# Reading side-chain swaps in a minibinder against a DUF3791 protein

The target was a DUF3791 domain-containing protein from the FCB group, possibly one domain of a longer chain.

Target sequence: MDDKYKIPYINACIRAFAKRFSLSVKNAFLYLYRFKGVDFLNDFYSVEHLQSIDDAVDDLIVICKKNGGLLI

Starting minibinder, 91 residues: LLEEFLKKAEEKFQKLRKELEAEGASEEIIELARRAYLSTSLEEAKALWDQIEEIAKNQPQLLPLIAAGFLDSMSAIFFYNEAEEKERARQ

This is the structural model for those sequences.
Amino acid sequence: MDDKYKIPYINACIRAFAKRFSLSVKNAFLYLYRFKGVDFLNDFYSVEHLQSIDDAVDDLIVICKKNGGLLI
Amino acid sequence: LLEEFLKKAEEKFQKLRKELEAEGASEEIIELARRAYLSTSLEEAKALWDQIEEIAKNQPQLLPLIAAGFLDSMSAIFFYNEAEEKERARQ
């Protein structure tokens, strides 16, 4: 069953990432897209949506850094 | 996949359009937003949102709506392209 809630969940994670790093929503999306964060959330939605948004953002930080991202 | 994507994109755009009109957005901004929502290219949609931002840069009441539209549009296009790739792999 494809989740009708997947896109809203992923967008909530992107907004939370933007808030964590004081980024615009646009720049947060582009960073997460470029460094495979959006791909990660899409591929592992079934597991990631079971944890807090803050925990998902922690995972995004790690994933993006592994893929060449420079945000800490 | 495309037909369903376009139907959902039009519905989401119509919701944003009402809010943009209520805040005084020009017809140019509204048409660019429609094109961005209905695009299947992330690069094209990003360029359209960049144009909207430039037009609206001195209209701070529009900026939260533009940010919401950008995220909604870009995410939907990303997932459409992902689903399209999966369908082609099935064939």

The site lay on target helices and mixed nonpolar side chains (Ile7, Ile10, Ile14, Val25, Phe29, Leu30, Val38) with Tyr33 and the polar or charged Asn11, Arg15, Lys26, Asp39 and Asn42. The binder faced it with helices 3 and 4. All structures and binding outcomes here were computed, and none was measured.

Every swap was in the binder. Each design was made from, and compared with, the best so far, called the reference. Its swaps carried forward only if it became the new reference.

## 1. Phe70→Asp

Phe70, on binder helix 4, rested against target Lys26 and Phe29. With aspartate there, the design ranked far lower than the start. No reliable binding arrangement emerged, but burying a charge beside an aromatic ring was probably costly.

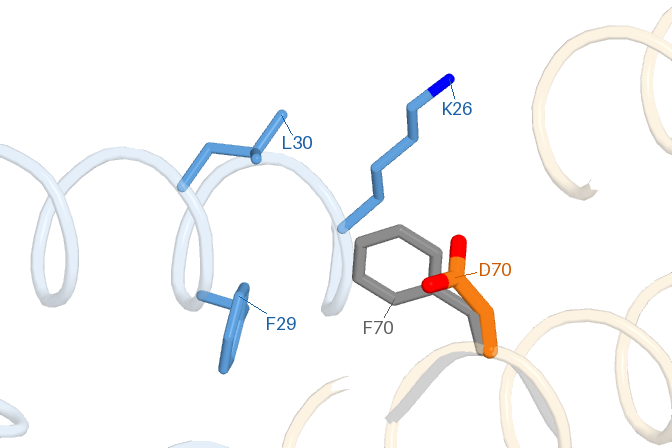
Phe70→Asp laid onto the reference pose near target Lys26, Phe29 and Leu30, with the old side chain gray, the new one orange and target residues blue. In every panel, a dashed line is a polar contact in that particular model; a bond that most other predictions lack is treated as absent in the text.

## 2. Phe70→Tyr

Tyrosine added a hydroxyl to the same ring beside target Lys26 and Phe29. This design was predicted to bind more weakly. Both contacts survived, so they did not explain the drop; the hydroxyl may have been poorly accommodated in nonpolar surroundings.

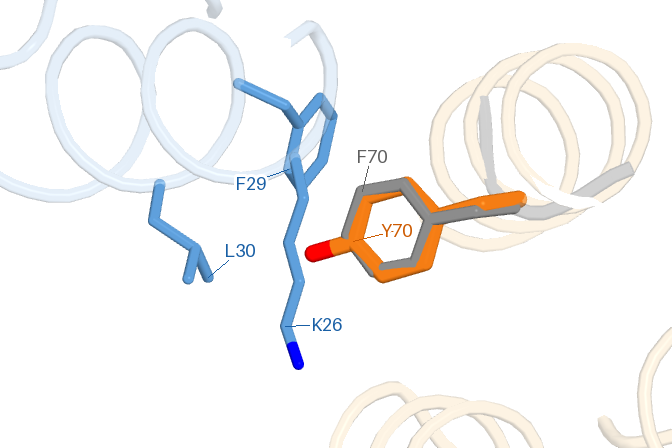
Phe70→Tyr beside target Lys26, Phe29 and Leu30.

## 3. Asp50→Leu

Asp50, on binder helix 3, formed a salt bridge with target Lys26. Swapping it for leucine left the design ranked far lower. The complex could not be modelled with confidence, plausibly because leucine offered no charge to pair with the lysine.

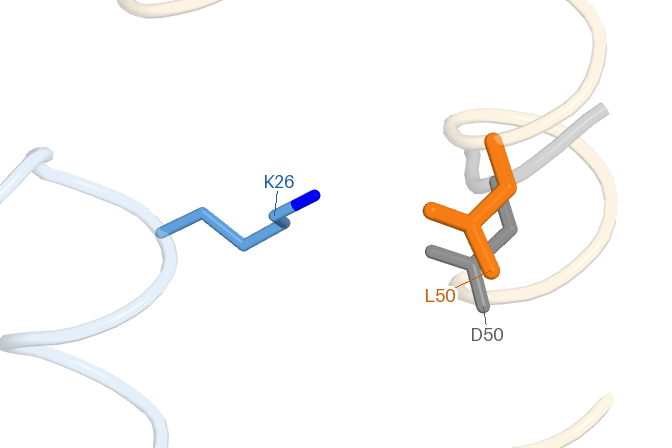
Asp50→Leu beside target Lys26.

## 4. Glu53→Ile

One helical turn along, binder Glu53 lay against target Lys26 and also formed a salt bridge with it. The isoleucine variant was predicted to bind far more weakly. Its placement was uncertain, but the result suggested that the lysine needed this acidic partner too.

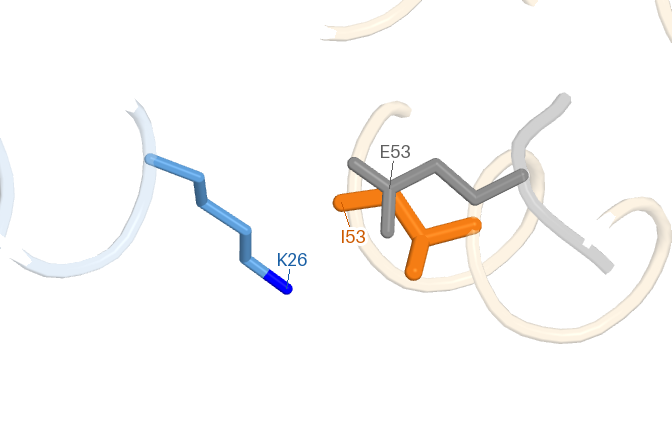
Glu53→Ile beside target Lys26.

## 5. Leu42→Trp + Phe70→Gln

Leu42, on binder helix 3, touched target Tyr33, while binder Phe70 met target Lys26 and Phe29. The double swap ranked far lower and gave no dependable pose. Tryptophan's bulk, glutamine's polarity or both could have been responsible.

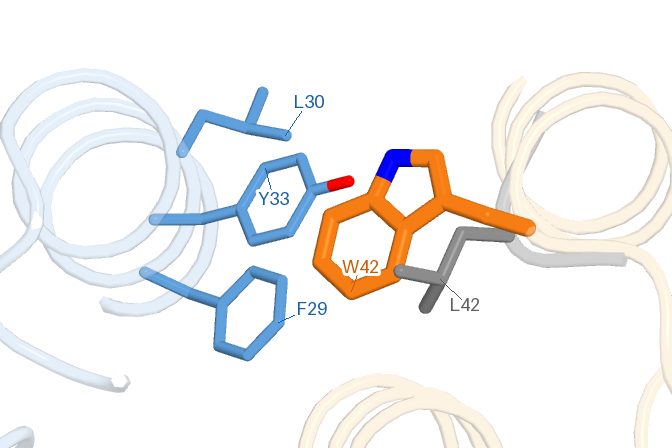
Leu42→Trp laid onto the reference pose near target Phe29, Leu30 and Tyr33.

## 6. Leu71→Val

Leu71, on binder helix 4, nestled among target Asn11, Ile14, Arg15 and Val25. Shortening it to valine gave a design predicted to bind far more weakly. No clear docking was found. Valine, though still nonpolar, probably lacked the reach to fill this space.

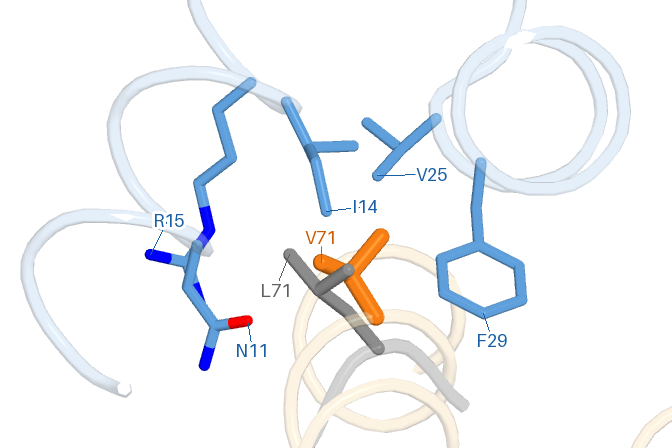
Leu71→Val among target Asn11, Ile14, Arg15, Val25 and Phe29.

## 7. Met74→Tyr

Met74, also on binder helix 4, leaned on target Phe29. The tyrosine design ranked far lower, and its position on the target was unresolved. A flexible methionine can mould itself around a ring, whereas the larger, stiffer tyrosine may not have fitted.

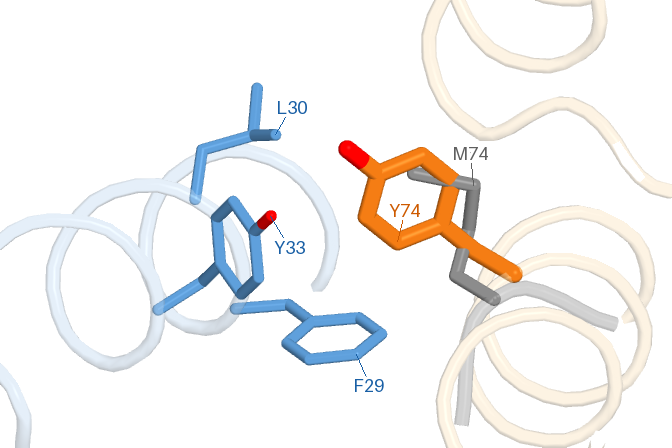
Met74→Tyr near target Phe29, Leu30 and Tyr33.

## 8. Ala76→Arg

Ala76, on binder helix 4, only grazed target Ile7. With arginine, the design ranked higher and became the reference. The new side chain lay against Ile7, which suggested that arginine's long hydrocarbon stem covered nonpolar surface beyond alanine's reach, while its charged tip could stay in water.

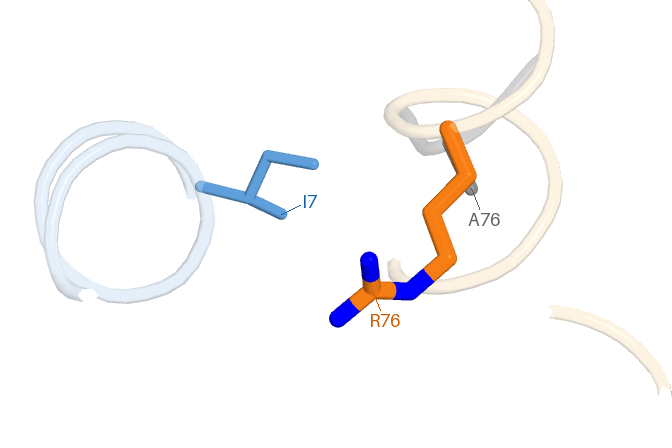
Ala76→Arg beside target Ile7.

## 9. Phe70→Trp

In the new reference, binder Phe70 touched target Lys26, Phe29 and Leu30. Enlarged to tryptophan, it yielded a design predicted to bind far more weakly. The ring kept those neighbours, but binder Lys46 lost contact with target Leu30, so the extra bulk may have disturbed nearby packing.

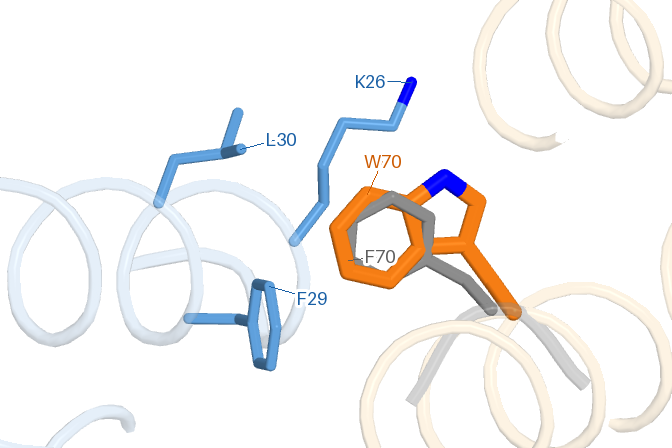
Phe70→Trp beside target Lys26, Phe29 and Leu30.

## 10. Glu53→Trp + Glu82→Tyr

Binder Glu53 paired with target Lys26, while Glu82, on binder helix 4, sat near the like charges of target Asp39 and Asp43. Making both aromatic left the design ranked far lower.

Trp53 still touched the lysine, without a salt bridge. Tyr82 met target Asn42 and hydrogen-bonded to Asp43, while binder Phe79 traded target Ile10 and Asn42 for Lys6. The lost charge pair was a plausible cause, given design 4, though neither swap was tested alone.

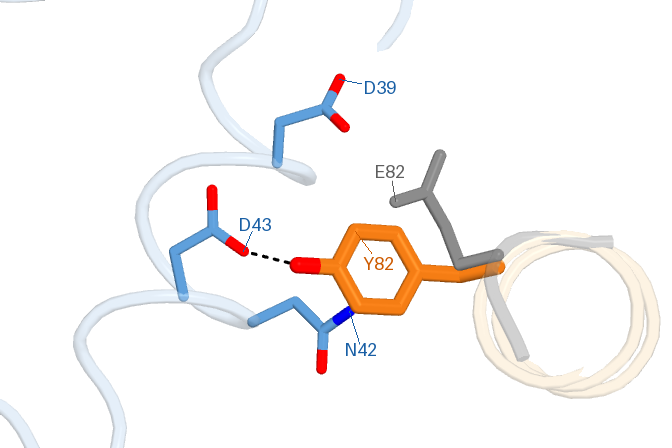
Glu82→Tyr near target Asp39, Asn42 and Asp43.

## 11. Phe78→Glu + Glu82→Gly

On binder helix 4, Phe78 covered target Tyr33, Val38 and Asp39, and Glu82 lay near target Asp39 and Asp43. This pair of swaps was predicted to make the design bind far more weakly.

Glu78 kept target Tyr33 and Val38 and hydrogen-bonded to Asn42, but brought negative charge close to Asp39. Gly82 made no lasting contact, and binder Phe79 again left target Ile10 and Asn42 for Lys6. Charge repulsion and a helix loosened by glycine were both possible causes.

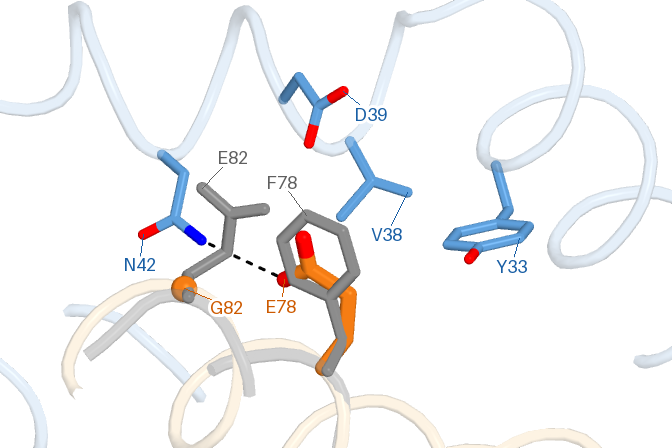
Phe78→Glu + Glu82→Gly near target Tyr33, Val38, Asp39 and Asn42.

## 12. Glu53→Tyr + Phe70→Glu

Binder Glu53 held its salt bridge to target Lys26, and binder Phe70 touched target Lys26, Phe29 and Leu30. Exchanging their acidic and aromatic characters produced a design that ranked far lower, with no trustworthy pose. Designs 1 and 4 suggested that either swap could have hurt.

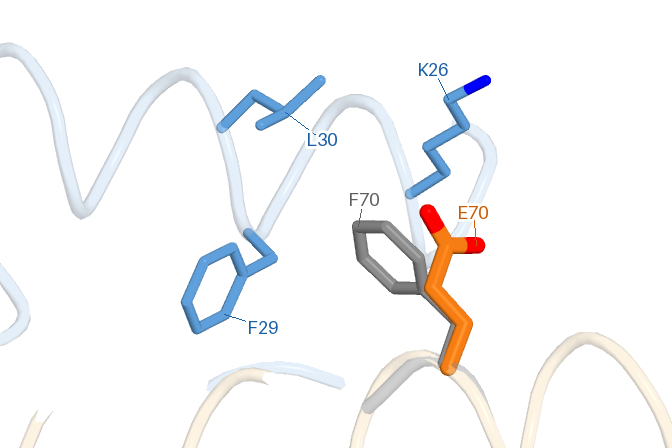
Phe70→Glu laid onto the reference pose near target Lys26, Phe29 and Leu30.

## 13. Ser75→Ile

Ser75, on binder helix 4, hydrogen-bonded to target Asn11. The isoleucine design was predicted to bind more tightly and became the reference, retaining Arg76.

Ile75 gave up the hydrogen bond but fitted against target Ile7, Ile10, Asn11 and Ile14, and binder Phe79 gained target Lys6. Burying this isoleucine-rich patch probably outweighed a polar interaction that water could also supply.

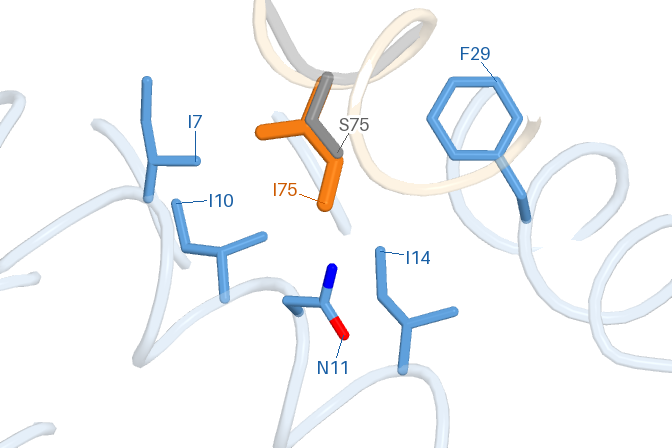
Ser75→Ile among target Ile7, Ile10, Asn11, Ile14 and Phe29.

## 14. Phe78→Val

Binder Phe78 now spanned target Tyr33, Val38, Asp39 and Asn42. With valine, the design ranked about the same, and the reference stood. Val78 touched target Phe29 and Tyr33, while binder Glu82 gained a hydrogen bond to target Asn42. These new contacts may have offset the loss of the ring.

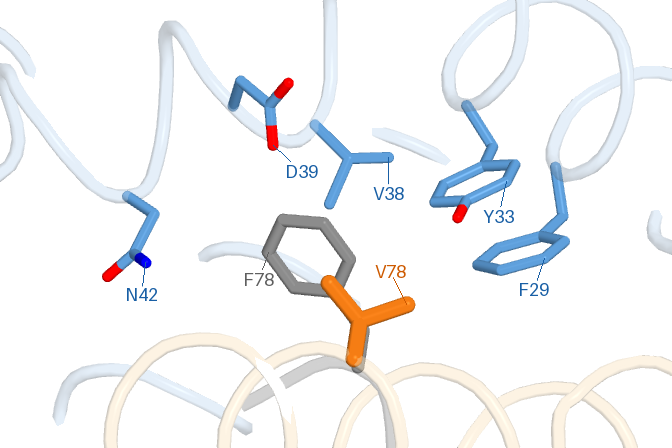
Phe78→Val near target Phe29, Tyr33, Val38, Asp39 and Asn42.

## 15. Glu53→Asp

This swap shortened binder Glu53, a salt-bridge partner of target Lys26. Predicted binding was essentially unchanged, so glutamate stayed. Asp53 preserved the bridge, and binder Lys46 no longer sat close to that lysine. Charge appeared to matter more here than length.

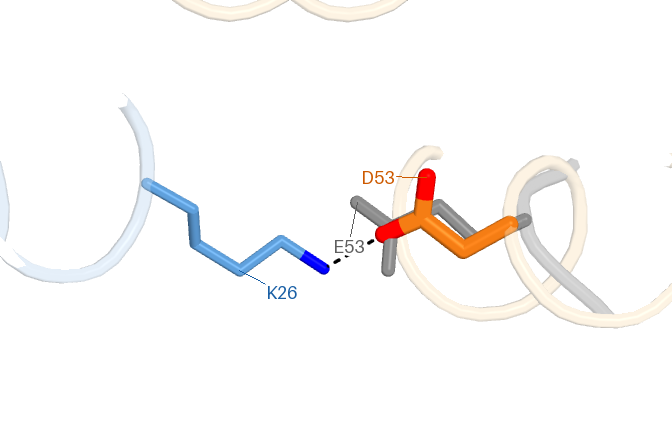
Glu53→Asp beside target Lys26.

## 16. Phe70→Tyr + Phe78→Ile

Binder Phe70 contacted target Lys26 and Phe29, and binder Phe78 contacted target Tyr33, Val38, Asp39 and Asn42. Together, the swaps ranked far lower.

Tyr70 kept its neighbours, Ile78 met target Phe29 and Tyr33, and binder Glu82 hydrogen-bonded to target Asn42. However, binder Ile75 lost target Asn11 and Ile14, hinting at a shifted helix. Tyr70 had already hurt in design 2, but the share due to Ile78 was unknown.

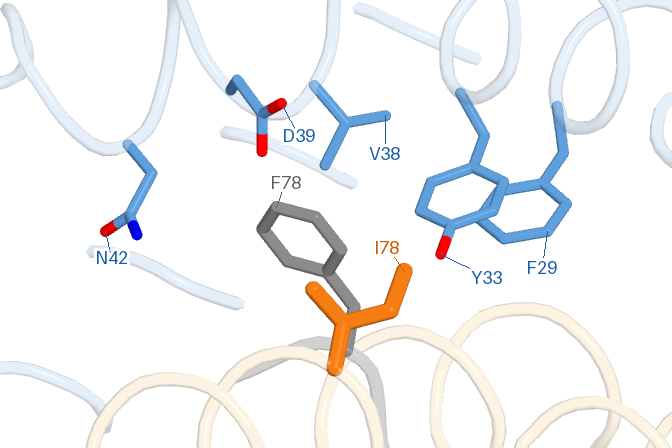
Phe78→Ile near target Phe29, Tyr33, Val38, Asp39 and Asn42.

## 17. Leu71→Ile + Phe78→Tyr

Binder Leu71 sat among target Asn11, Ile14, Arg15, Val25 and Phe29, while binder Phe78 lay across target Tyr33, Val38, Asp39 and Asn42. The design ranked about level with the reference and was not carried forward.

Ile71 kept all its partners except Phe29. Tyr78 retained the ring's contacts and added hydrogen bonds to target Asp39 and Asn42, and binder Phe79 reached target Asp3. Gains and losses may have cancelled, or both swaps may have been neutral.

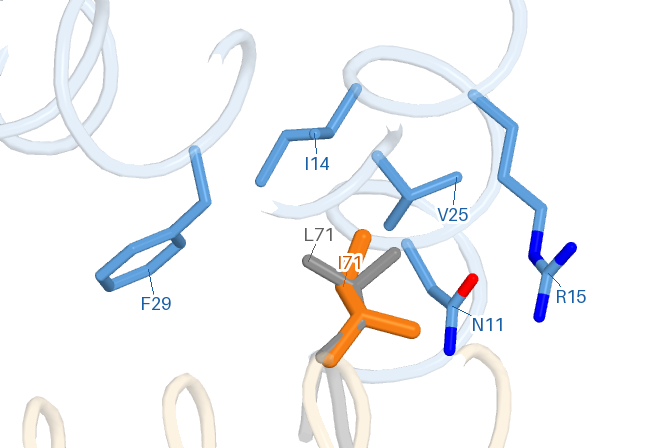
Leu71→Ile among target Asn11, Ile14, Arg15, Val25 and Phe29.

## 18. Arg76→Glu

Binder Arg76 lay along target Ile7. With glutamate in its place, the design was predicted to bind more weakly. Glu76 scarcely reached Ile7, much like the original alanine. That supported a role for length, although the reversed charge could also have mattered.

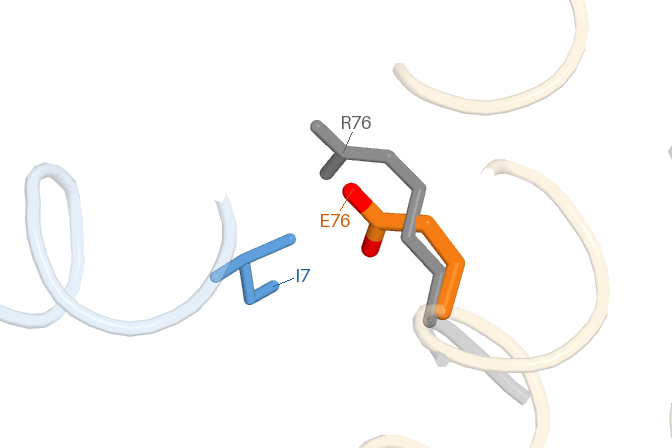
Arg76→Glu beside target Ile7.

## 19. Phe70→Leu + Phe79→Leu

Binder Phe70 touched target Lys26 and Phe29, and Phe79, farther along binder helix 4, touched target Lys6, Ile7, Ile10 and Asn42. The design with both leucines ranked higher and became the reference.

Leu70 had no persistent target contact, and Leu79 kept target Ile7 and Asn42. Binder Trp49 now reached target Val25 and Lys26, and binder Leu42 gained target Phe29. Binder Leu71 lost target Val25, and binder Lys46 was no longer near the like charge of target Lys26. Smaller side chains may have let helix 3 settle against the target, but neither swap could be credited alone.

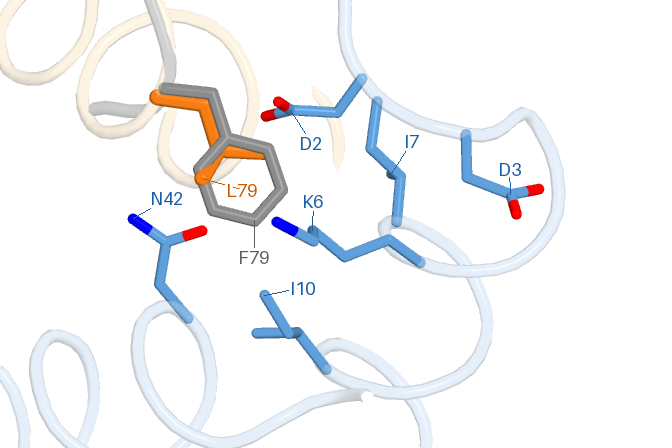
Phe79→Leu near target Asp2, Asp3, Lys6, Ile7, Ile10 and Asn42.

## The final design

Design 19 was the best overall and ranked far higher than the start, with a confidently predicted interface. It carried Phe70→Leu + Ser75→Ile + Ala76→Arg + Phe79→Leu.

Final sequence: LLEEFLKKAEEKFQKLRKELEAEGASEEIIELARRAYLSTSLEEAKALWDQIEEIAKNQPQLLPLIAAGLLDSMIRIFLYNEAEEKERARQ

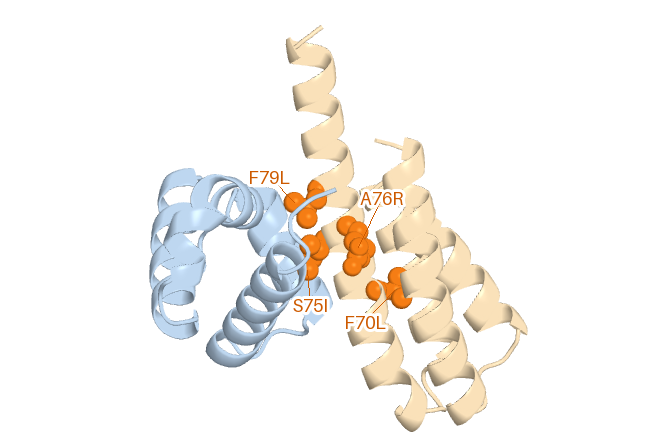
The whole final complex, with the target pale blue, the binder pale orange and side chains that differ from the start as orange spheres.

## What this target wants from a binder

On binder helix 3, the predictions favored acidic side chains facing target Lys26: aspartate at 50, and glutamate or aspartate at 53. Binder Leu42, Lys46 and Trp49 supplied the surrounding packing.

On binder helix 4, they favored a nonpolar core, with Leu71 reaching target Ile14, flexible Met74 against target Phe29, and Ile75 covering target Ile7, Ile10 and Ile14. Beside it, the long arginine at binder position 76 ranked above alanine or glutamate. Leucines at 70 and 79 were favored over phenylalanines when introduced together. Position 78 was more tolerant, accepting phenylalanine, valine or, alongside Ile71, tyrosine.

The predictions disfavored removing either acid facing target Lys26, shortening binder position 71 to valine, putting tyrosine at 74, or making 70 polar, charged or larger than phenylalanine. Glutamate at 78 combined with glycine at 82 also fared poorly. No design that added hydrogen bonds ranked higher, so the models pointed to preserving the charge pairing and fitting nonpolar surface closely without crowding it.